# A nanobody against holo-[acyl-carrier-protein] synthase, mutation by mutation

Our target was holo-[acyl-carrier-protein] synthase from unclassified Actinomycetes: MGVSGIGLEVIDVAAFLAQLDTDGSRFTMEAFTVAEREHAGESDPTRAQRLAARLAAKLAFLQAVSKSCMLDSSALDSADLSEVEVVNDTYGRPSLRVSGQLEVLVRARLGNDWVAHVSLTHDGPTAAAVVVLESP

Our starting binder was this nanobody: QVQLQESGGGLVQPGGSLRLSCAASGFPVSNSRMSWVRQAPGEGREWVSSIKPKSGTTYYADSVKGRFTIARDNVKNTLYLLMDSLKSDDTAVYYCARNRILRPFDYSWGQGTQVTVSS

Folding the sequences together gives this model.
Amino acid sequence: MGVSGIGLEVIDVAAFLAQLDTDGSRFTMEAFTVAEREHAGESDPTRAQRLAARLAAKLAFLQAVSKSCMLDSSALDSADLSEVEVVNDTYGRPSLRVSGQLEVLVRARLGNDWVAHVSLTHDGPTAAAVVVLESP
Amino acid sequence: QVQLQESGGGLVQPGGSLRLSCAASGFPVSNSRMSWVRQAPGEGREWVSSIKPKSGTTYYADSVKGRFTIARDNVKNTLYLLMDSLKSDDTAVYYCARNRILRPFDYSWGQGTQVTVSS
């Protein structure tokens, strides 16, 4: 196993919140699973930050895939962000669940034994995530 | 250069139908998230419908569900909004919008087409 790709994404939470609050940016239903939206909490004062961190994780994963598979960044412009799901275990630790066409692509390029590691956080006006891909 | 040009708006009576078109250039419509957004006079923009890249999964605002249909023609590189059972509340300028998945906050907009529903 070795590192095959790394992705890093930083999101301005105010910019993200402005997009969530406008009619033209209702991508929440499109980009996040029901579980992700429920985990963020509808009444939680940090809801925007937590969703922004999950978006950062999804985008960081796509960056890592792009580098690992030597793809043009435009090749992933049709990716379905709901196919990269941030899931939490019983202790609240995040991991990535990849499905659908994106999973097929990654398996075709990296084989069946690839692993993604994710770390995400938010602090004040900023949300960020890093993804490390490993493959044999 | 990305360009979006809407057409097909007009004056229609309540209960009528219209088909809006958005001719796109500079990118394949199948590779982007495409949306219809409307703005009534004095109001903010209201999301109407969107279609996911590739899979073509569609989403609708509750106010239009069952009456409007979003569709795309990948050969003509054109997005459509088929509007049935129009109501006066549907009166607005309708915009076509595009964003890329890797830059989800970077929208391209058309100039809009006016839809007026009056009795």
């Amino acid at each position: 196993m070795g590192v095959s790709g790394i992705g890093l994404e930083v999101i301005d939470v105010a910019a993200f919140l402005a997009q969530l609050d406008t009619d033209g940016s209702r991508f929440t239903m499109e980009a996040f699973t029901v579980a992700e939206r429920e985990h963020a909490g509808e009444s939680d004062p940090t809801r925007a930050q937590r969703l922004a961190a999950r978006l950062a994780a999804k985008l960081a994963f796509l960056q890592a895939v792009s580098k690992s598979c030597m793809l043009d960044s435009s090749a992933l412009d049709s990716a379905d962000l709901s196919e990269v799901e941030v899931v939490n275990d019983t202790y609240g630790r995040p991991s990535l669940r990849v499905s659908g066409q994106l999973e097929v692509l990654v398996r075709a390029r990296l084989g069946n034994d690839w692993v993604a590691h994710v770390s995400l956080t938010h602090d004040g006006p900023t949300a960020a995530a890093v993804v490390v891909l490993e493959s044999p | 250069q990305v360009q979006l040009q809407e057409s097909g708006g007009g004056l229609v009576q309540p209960g009528g139908s219209l088909r809006l078109s958005c001719a796109a250039s500079g990118f394949p419509v199948s590779n982007s998230r495409m949306s219809w957004v409307r703005q009534a006079p004095g109001e903010g923009r209201e999301w109407v419908s969107s279609i996911k890249p590739k899979s073509g999964t569609t989403y609708y605002a509750d106010s239009v569900k069952g009456r409007f249909t979003i569709a795309r023609d990948n050969v003509k590189n054109t997005l459509y909004l088929l509007m049935d059972s129009l109501k006066s509340d549907d009166t607005a300028v309708y915009y076509c919008a595009r964003n890329r998945i890797l830059r989800p906050f970077d929208y391209s907009w058309g100039q809009g087409t006016q839809v007026t529903v009056s009795s």

Let's begin with the site, numbering each chain sequentially rather than by antibody convention. The target offered acidic residues, including Glu30, Asp77 and Asp80, along with hydrophobic ones on its helices, including Phe16, Leu55, Leu59 and Leu62. The nanobody's CDR1 and CDR2 loops gathered around Glu30, while CDR3 reached the hydrophobic surface and Asp77.

All structures and binding outcomes here were computed predictions, with nothing measured. Each variant was made from the running best, and its mutation was carried forward only if it improved the prediction.

## K52E

The binder's Lys52, in CDR2, formed a salt bridge with target Asp80 and a hydrogen bond to the backbone of Glu30. Carrying K52E, the binder was predicted to interact far more weakly than the starting design. No reliable pose emerged, but a negative charge between these acidic residues would probably be repelled.

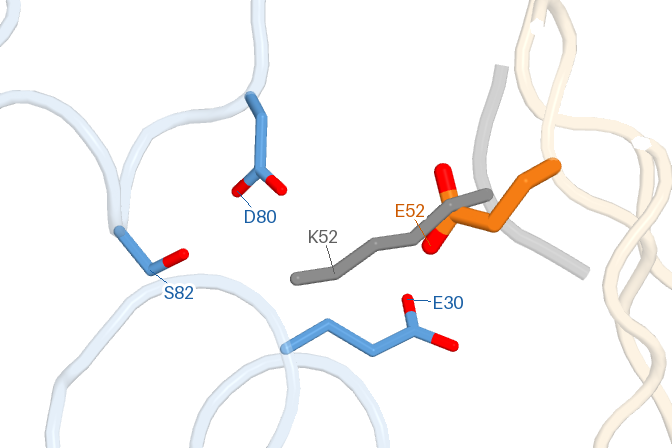
K52E near target Glu30, Asp80 and Ser82, with the old side chain gray, the new one orange and target residues blue. The close-ups each come from a single predicted structure, whose polar contacts are dashed; the text follows the consensus of the predictions, so the two can differ.

## R33Y

Over in CDR1, Arg33 lay against target Glu30 and made a salt bridge with it. Incorporating R33Y reduced predicted affinity. The variant's placement was uncertain, so we can only infer that it missed the charge pairing.

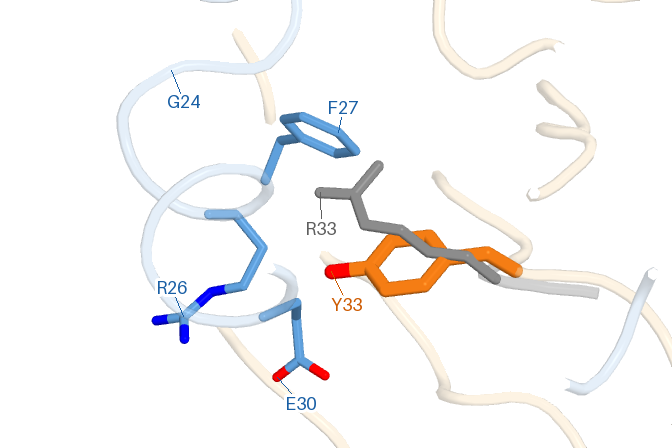
R33Y near target Arg26, Phe27 and Glu30.

## P53T

Pro53, in CDR2, rested on target Ser78. As a result of P53T, predicted affinity was essentially neither gained nor lost, and proline stayed. Threonine hydrogen-bonded to the backbone of target Asp77, but among other shifts, binder Lys52 lost its hydrogen bond to target Glu30. Gains and losses may have cancelled.

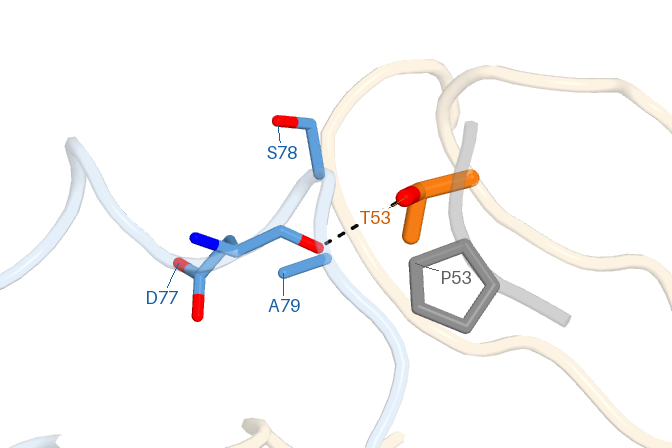
P53T beside target Asp77, Ser78 and Ala79.

## R33L

Next, leucine replaced binder Arg33, the salt-bridge partner of target Glu30. With R33L, the modelled interaction was far weaker than that of the running best. There was no dependable structure to inspect, but leucine offers a carboxylate neither charge nor a hydrogen bond, which likely mattered.

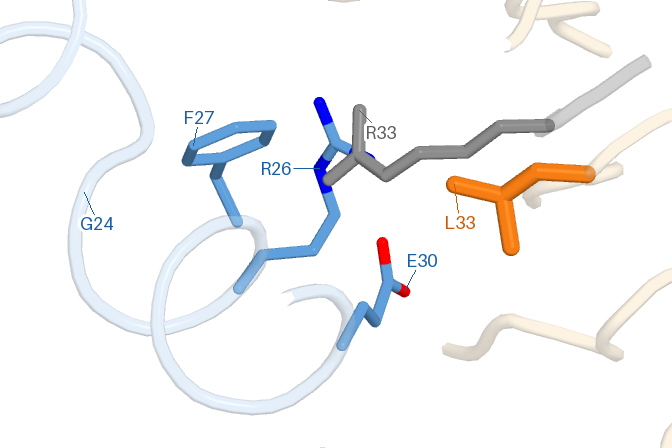
R33L near target Arg26, Phe27 and Glu30.

## L102M

Now to CDR3, where Leu102 touched target Leu62 and Ser73. Incorporating L102M boosted predicted affinity, and this variant became the running best. Methionine packed against target Leu62, Gln63 and Leu76, while binder Tyr107 gained a hydrogen bond to target Asp23. The longer, more flexible side chain probably fitted this helical surface better.

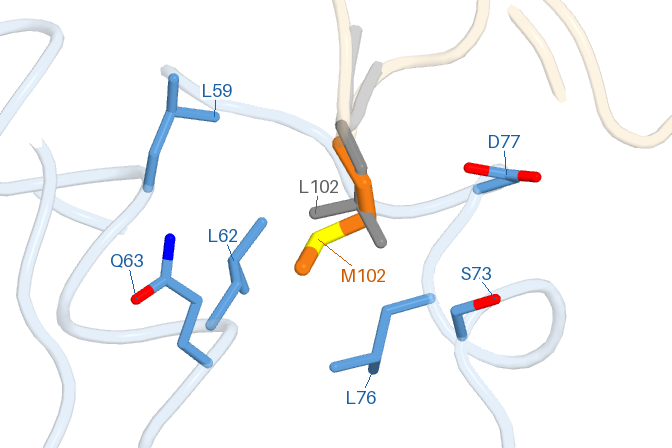
L102M among target Leu62, Gln63, Ser73 and Leu76.

## I101V

Next door, binder Ile101 sat against target Asp77, Ala79 and Leu81. I101V brought no real gain or loss of computed affinity, so isoleucine remained. Valine touched the same residues, suggesting that isoleucine's extra carbon contributed little.

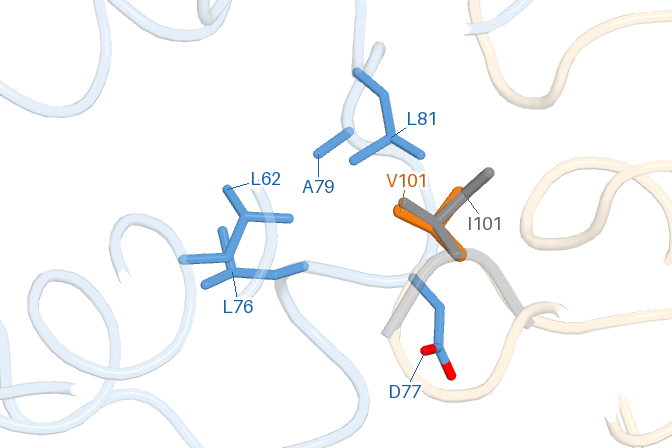
I101V beside target Asp77, Ala79 and Leu81.

## R33Y with Met102 in place

In the running best, Arg33 now formed salt bridges with both Asp23 and Glu30 of the target. Carrying R33Y, this binder had a weaker predicted interaction. Tyrosine lay against target Arg26 and Glu30 and hydrogen-bonded to the latter, while binder Ser50 lost its own bond to Glu30. A neutral donor apparently could not fully replace the positive charge.

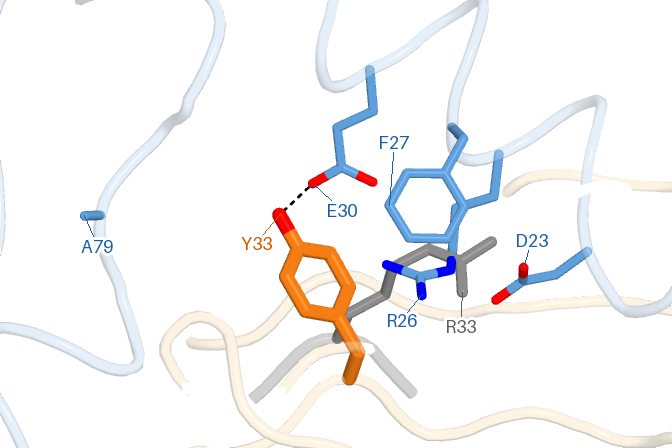
R33Y among target Asp23, Arg26 and Glu30.

## F105Y

Phe105, in CDR3, nestled among target Ile11, Phe16, Gln19 and Leu55. Introducing F105Y lowered the expected affinity. Tyrosine still touched Phe16 and Gln19 but lost Ile11 and Leu55, perhaps because its hydroxyl suited that greasy surface poorly.

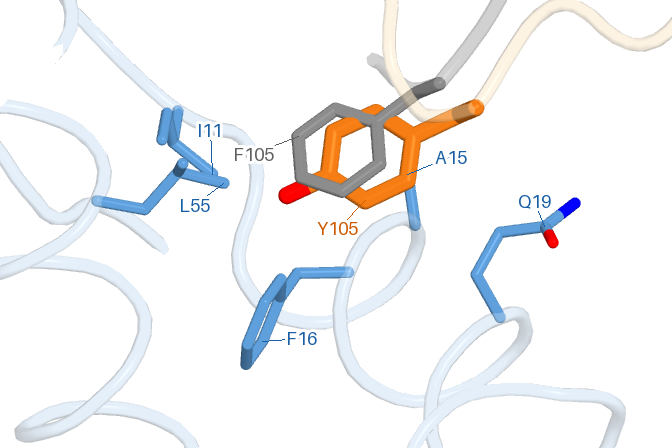
F105Y among target Ile11, Phe16, Gln19 and Leu55.

## R98I

Arg98, at the base of CDR3, only grazed target Asp77. As a result of R98I, predicted affinity was lost. Isoleucine made no consistent target contact, and packing disappeared between binder Arg100 and target Asp77, and between binder Met102 and target Leu76. Arg98 may therefore have helped indirectly, by supporting the loop's shape.

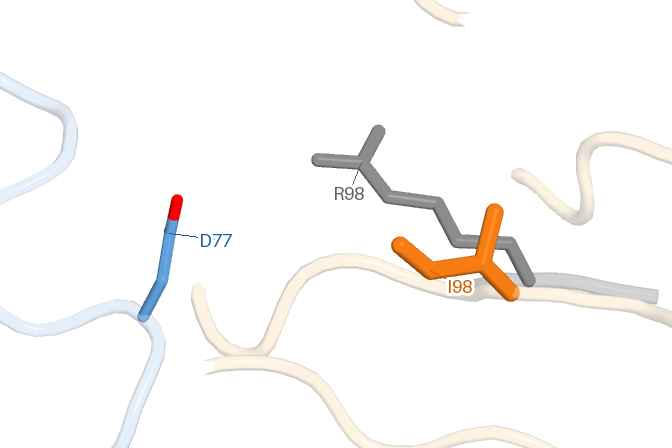
R98I shown with target Asp77.

## I101T

We return to binder Ile101, packed against target Asp77, Ala79 and Leu81. Carrying I101T, the binder formed a stronger predicted interaction and became the running best, with Met102 retained.

Threonine kept that packing and added hydrogen bonds to the backbone of Asp77 and Ala79, including a main-chain pairing with Asp77, although binder Tyr107 lost its bond to target Asp23. Remember that valine, nearly the same shape, had made little difference. That comparison points to the hydroxyl, which could satisfy exposed backbone groups without adding bulk.

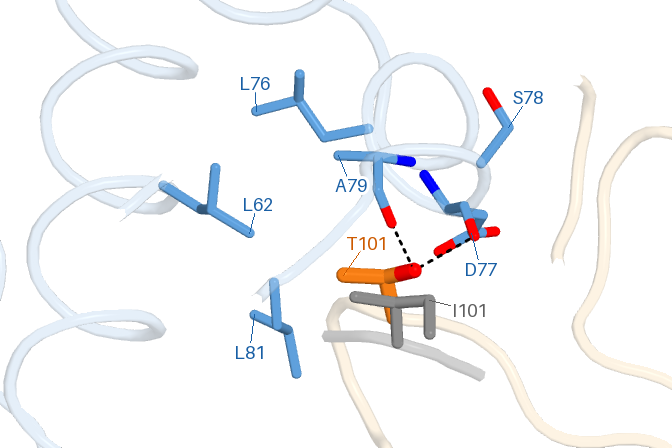
I101T beside target Asp77, Ser78, Ala79 and Leu81.

## P104V

Further along CDR3, Pro104 touched target Phe27 and Leu59. Incorporating P104V reduced computed affinity. Valine kept only the Phe27 contact, so proline's ring may have held the loop in a bend that reached both.

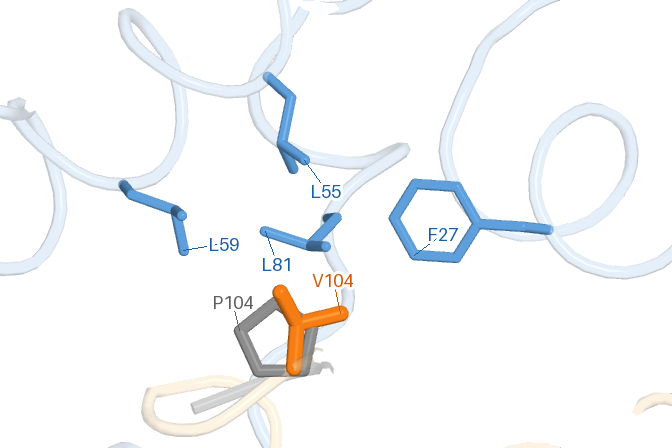
P104V near target Phe27 and Leu59.

## S50Y

Ser50, in CDR2, hydrogen-bonded to target Glu30. The S50Y mutation cost the binder predicted affinity. Tyrosine merely leaned on Glu30, binder Lys52 lost its hydrogen bond to that residue, and binder Thr101 lost its main-chain pairing with target Asp77. The large ring probably crowded a closely fitted polar cluster.

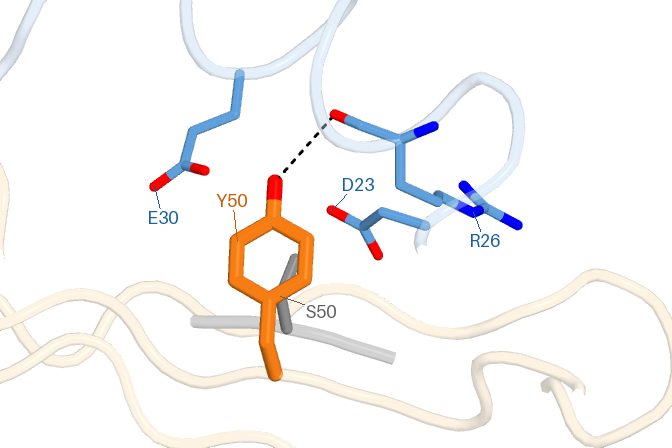
S50Y near target Asp23, Arg26 and Glu30.

## T101Y

Binder Thr101 was hydrogen-bonded to the target backbone at Asp77 and Ala79. With T101Y, the modelled interaction was far weaker than that of the running best. Tyrosine reached target Phe27 and hydrogen-bonded to Glu30, but gave up the backbone bonds. Since isoleucine and valine had been tolerated here, bulk was probably part of the problem too.

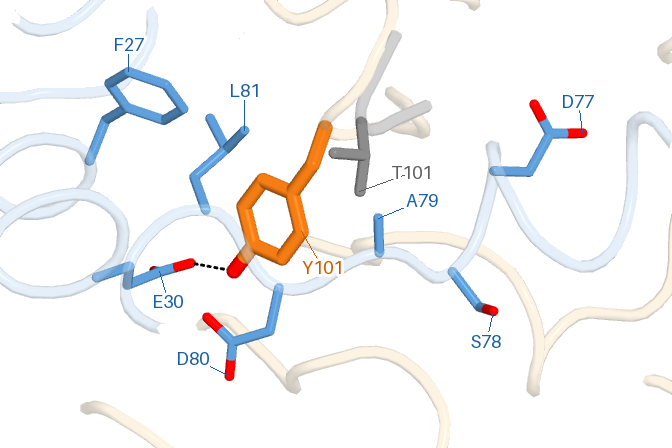
T101Y among target Phe27, Glu30, Asp77 and Ala79.

## P104N

Here asparagine replaced binder Pro104, which lay against target Phe27 and Leu59. Introducing P104N sharply reduced predicted affinity, and no trustworthy pose emerged. Valine had at least remained hydrophobic, whereas asparagine removed both the ring and the nonpolar surface, plausibly explaining the larger penalty.

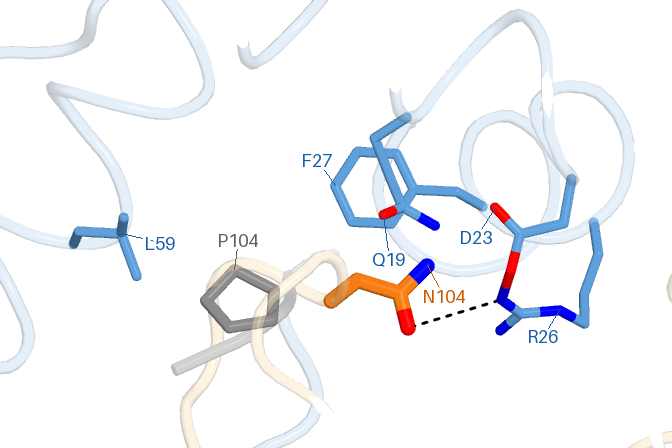
P104N near target Asp23, Phe27 and Leu59.

## R33I

Binder Arg33 still paired with target Glu30. As a result of R33I, much predicted affinity was lost. Isoleucine only brushed target Arg26 and Glu30, and new contacts elsewhere did not compensate. Like leucine, it cost more than tyrosine had, perhaps because it could not even hydrogen-bond to the carboxylate.

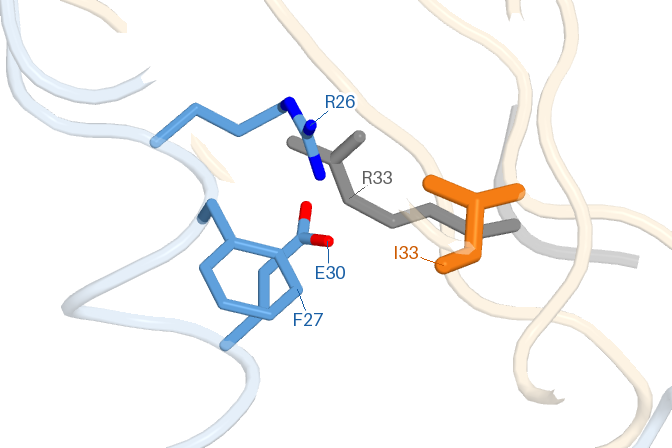
R33I near target Arg26, Phe27 and Glu30.

## R100H

Arg100, in CDR3, packed against target Asp77 and formed a salt bridge with it. Carrying R100H, the binder had a far weaker computed interaction than the running best. Histidine scarcely reached Asp77, and binder Thr101 lost its main-chain pairing there. Binder Arg98 picked up a salt bridge to Asp77, but apparently could not make up for a shorter, mostly neutral residue at position 100.

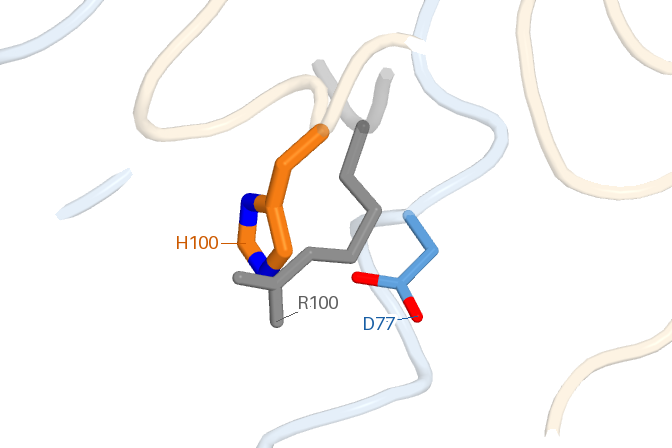
R100H shown with target Asp77.

## F105Q

Binder Phe105 now contacted target Phe16, Gln19, Phe27 and Leu55. Incorporating F105Q greatly reduced predicted affinity. The variant could not be placed with confidence, but the result fitted the idea that this patch disfavors polarity: tyrosine had added a polar group, and glutamine also discarded the ring.

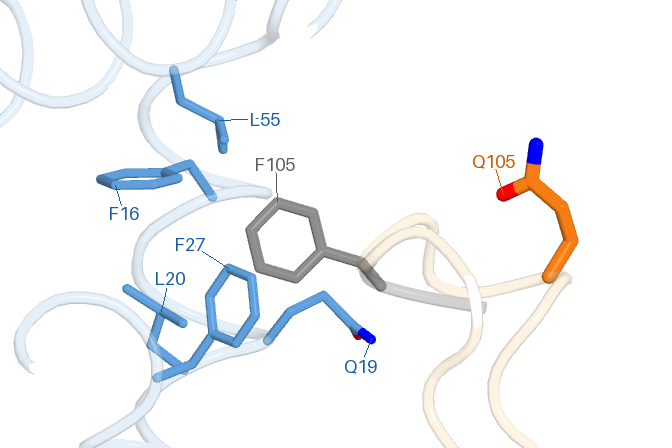
F105Q laid onto the earlier design's pose, near target Phe16, Gln19, Phe27 and Leu55.

## K54I

Lys54, in CDR2, touched target Ser78 and hydrogen-bonded to it. As a result of K54I, predicted affinity was gained, and the mutation was kept. Isoleucine stayed against Ser78 without the hydrogen bond, while binder Met102 gained contact with target Asp77. These small changes did not clearly explain the improvement.

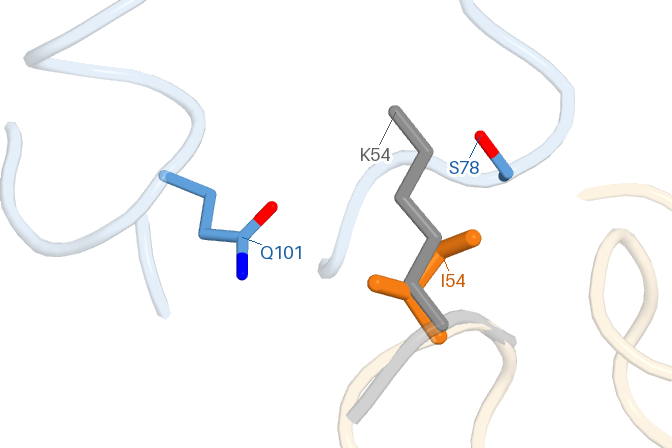
K54I near target Ser78 and Gln101.

## L102M, I101T and K54I together

The best design overall carried these three mutations and was predicted to bind far better than the start, with a confidently modelled interface.

Here is its sequence: QVQLQESGGGLVQPGGSLRLSCAASGFPVSNSRMSWVRQAPGEGREWVSSIKPISGTTYYADSVKGRFTIARDNVKNTLYLLMDSLKSDDTAVYYCARNRTMRPFDYSWGQGTQVTVSS

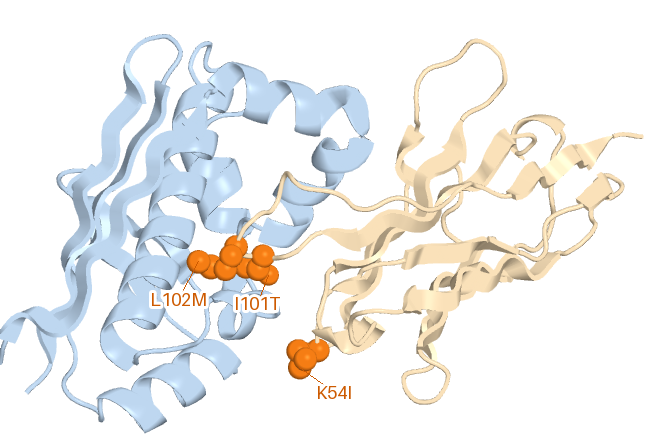
The whole final complex, with the target pale blue, the binder pale orange and the side chains changed by K54I, I101T and L102M as orange spheres.

So what did this target want? At its acidic residues, the predictions favored long, positive side chains: binder Arg33 facing target Glu30, Lys52 facing Asp80, and Arg100 facing Asp77. They also favored keeping the binder's small Ser50 and its Arg98, despite the latter's slight direct contact.

Against the helices, they favored nonpolar CDR3 residues: flexible Met102, rigid Pro104 and aromatic Phe105. Beside the target backbone from Asp77 to Ala79, they preferred a compact hydrogen-bonding threonine at binder position 101 and, for less obvious reasons, isoleucine over lysine at 54.

The changes to avoid in the binder, by these predictions, were removing or reversing the paired positive charges, putting large rings at 50 or 101, giving up Pro104, and adding polarity at 105.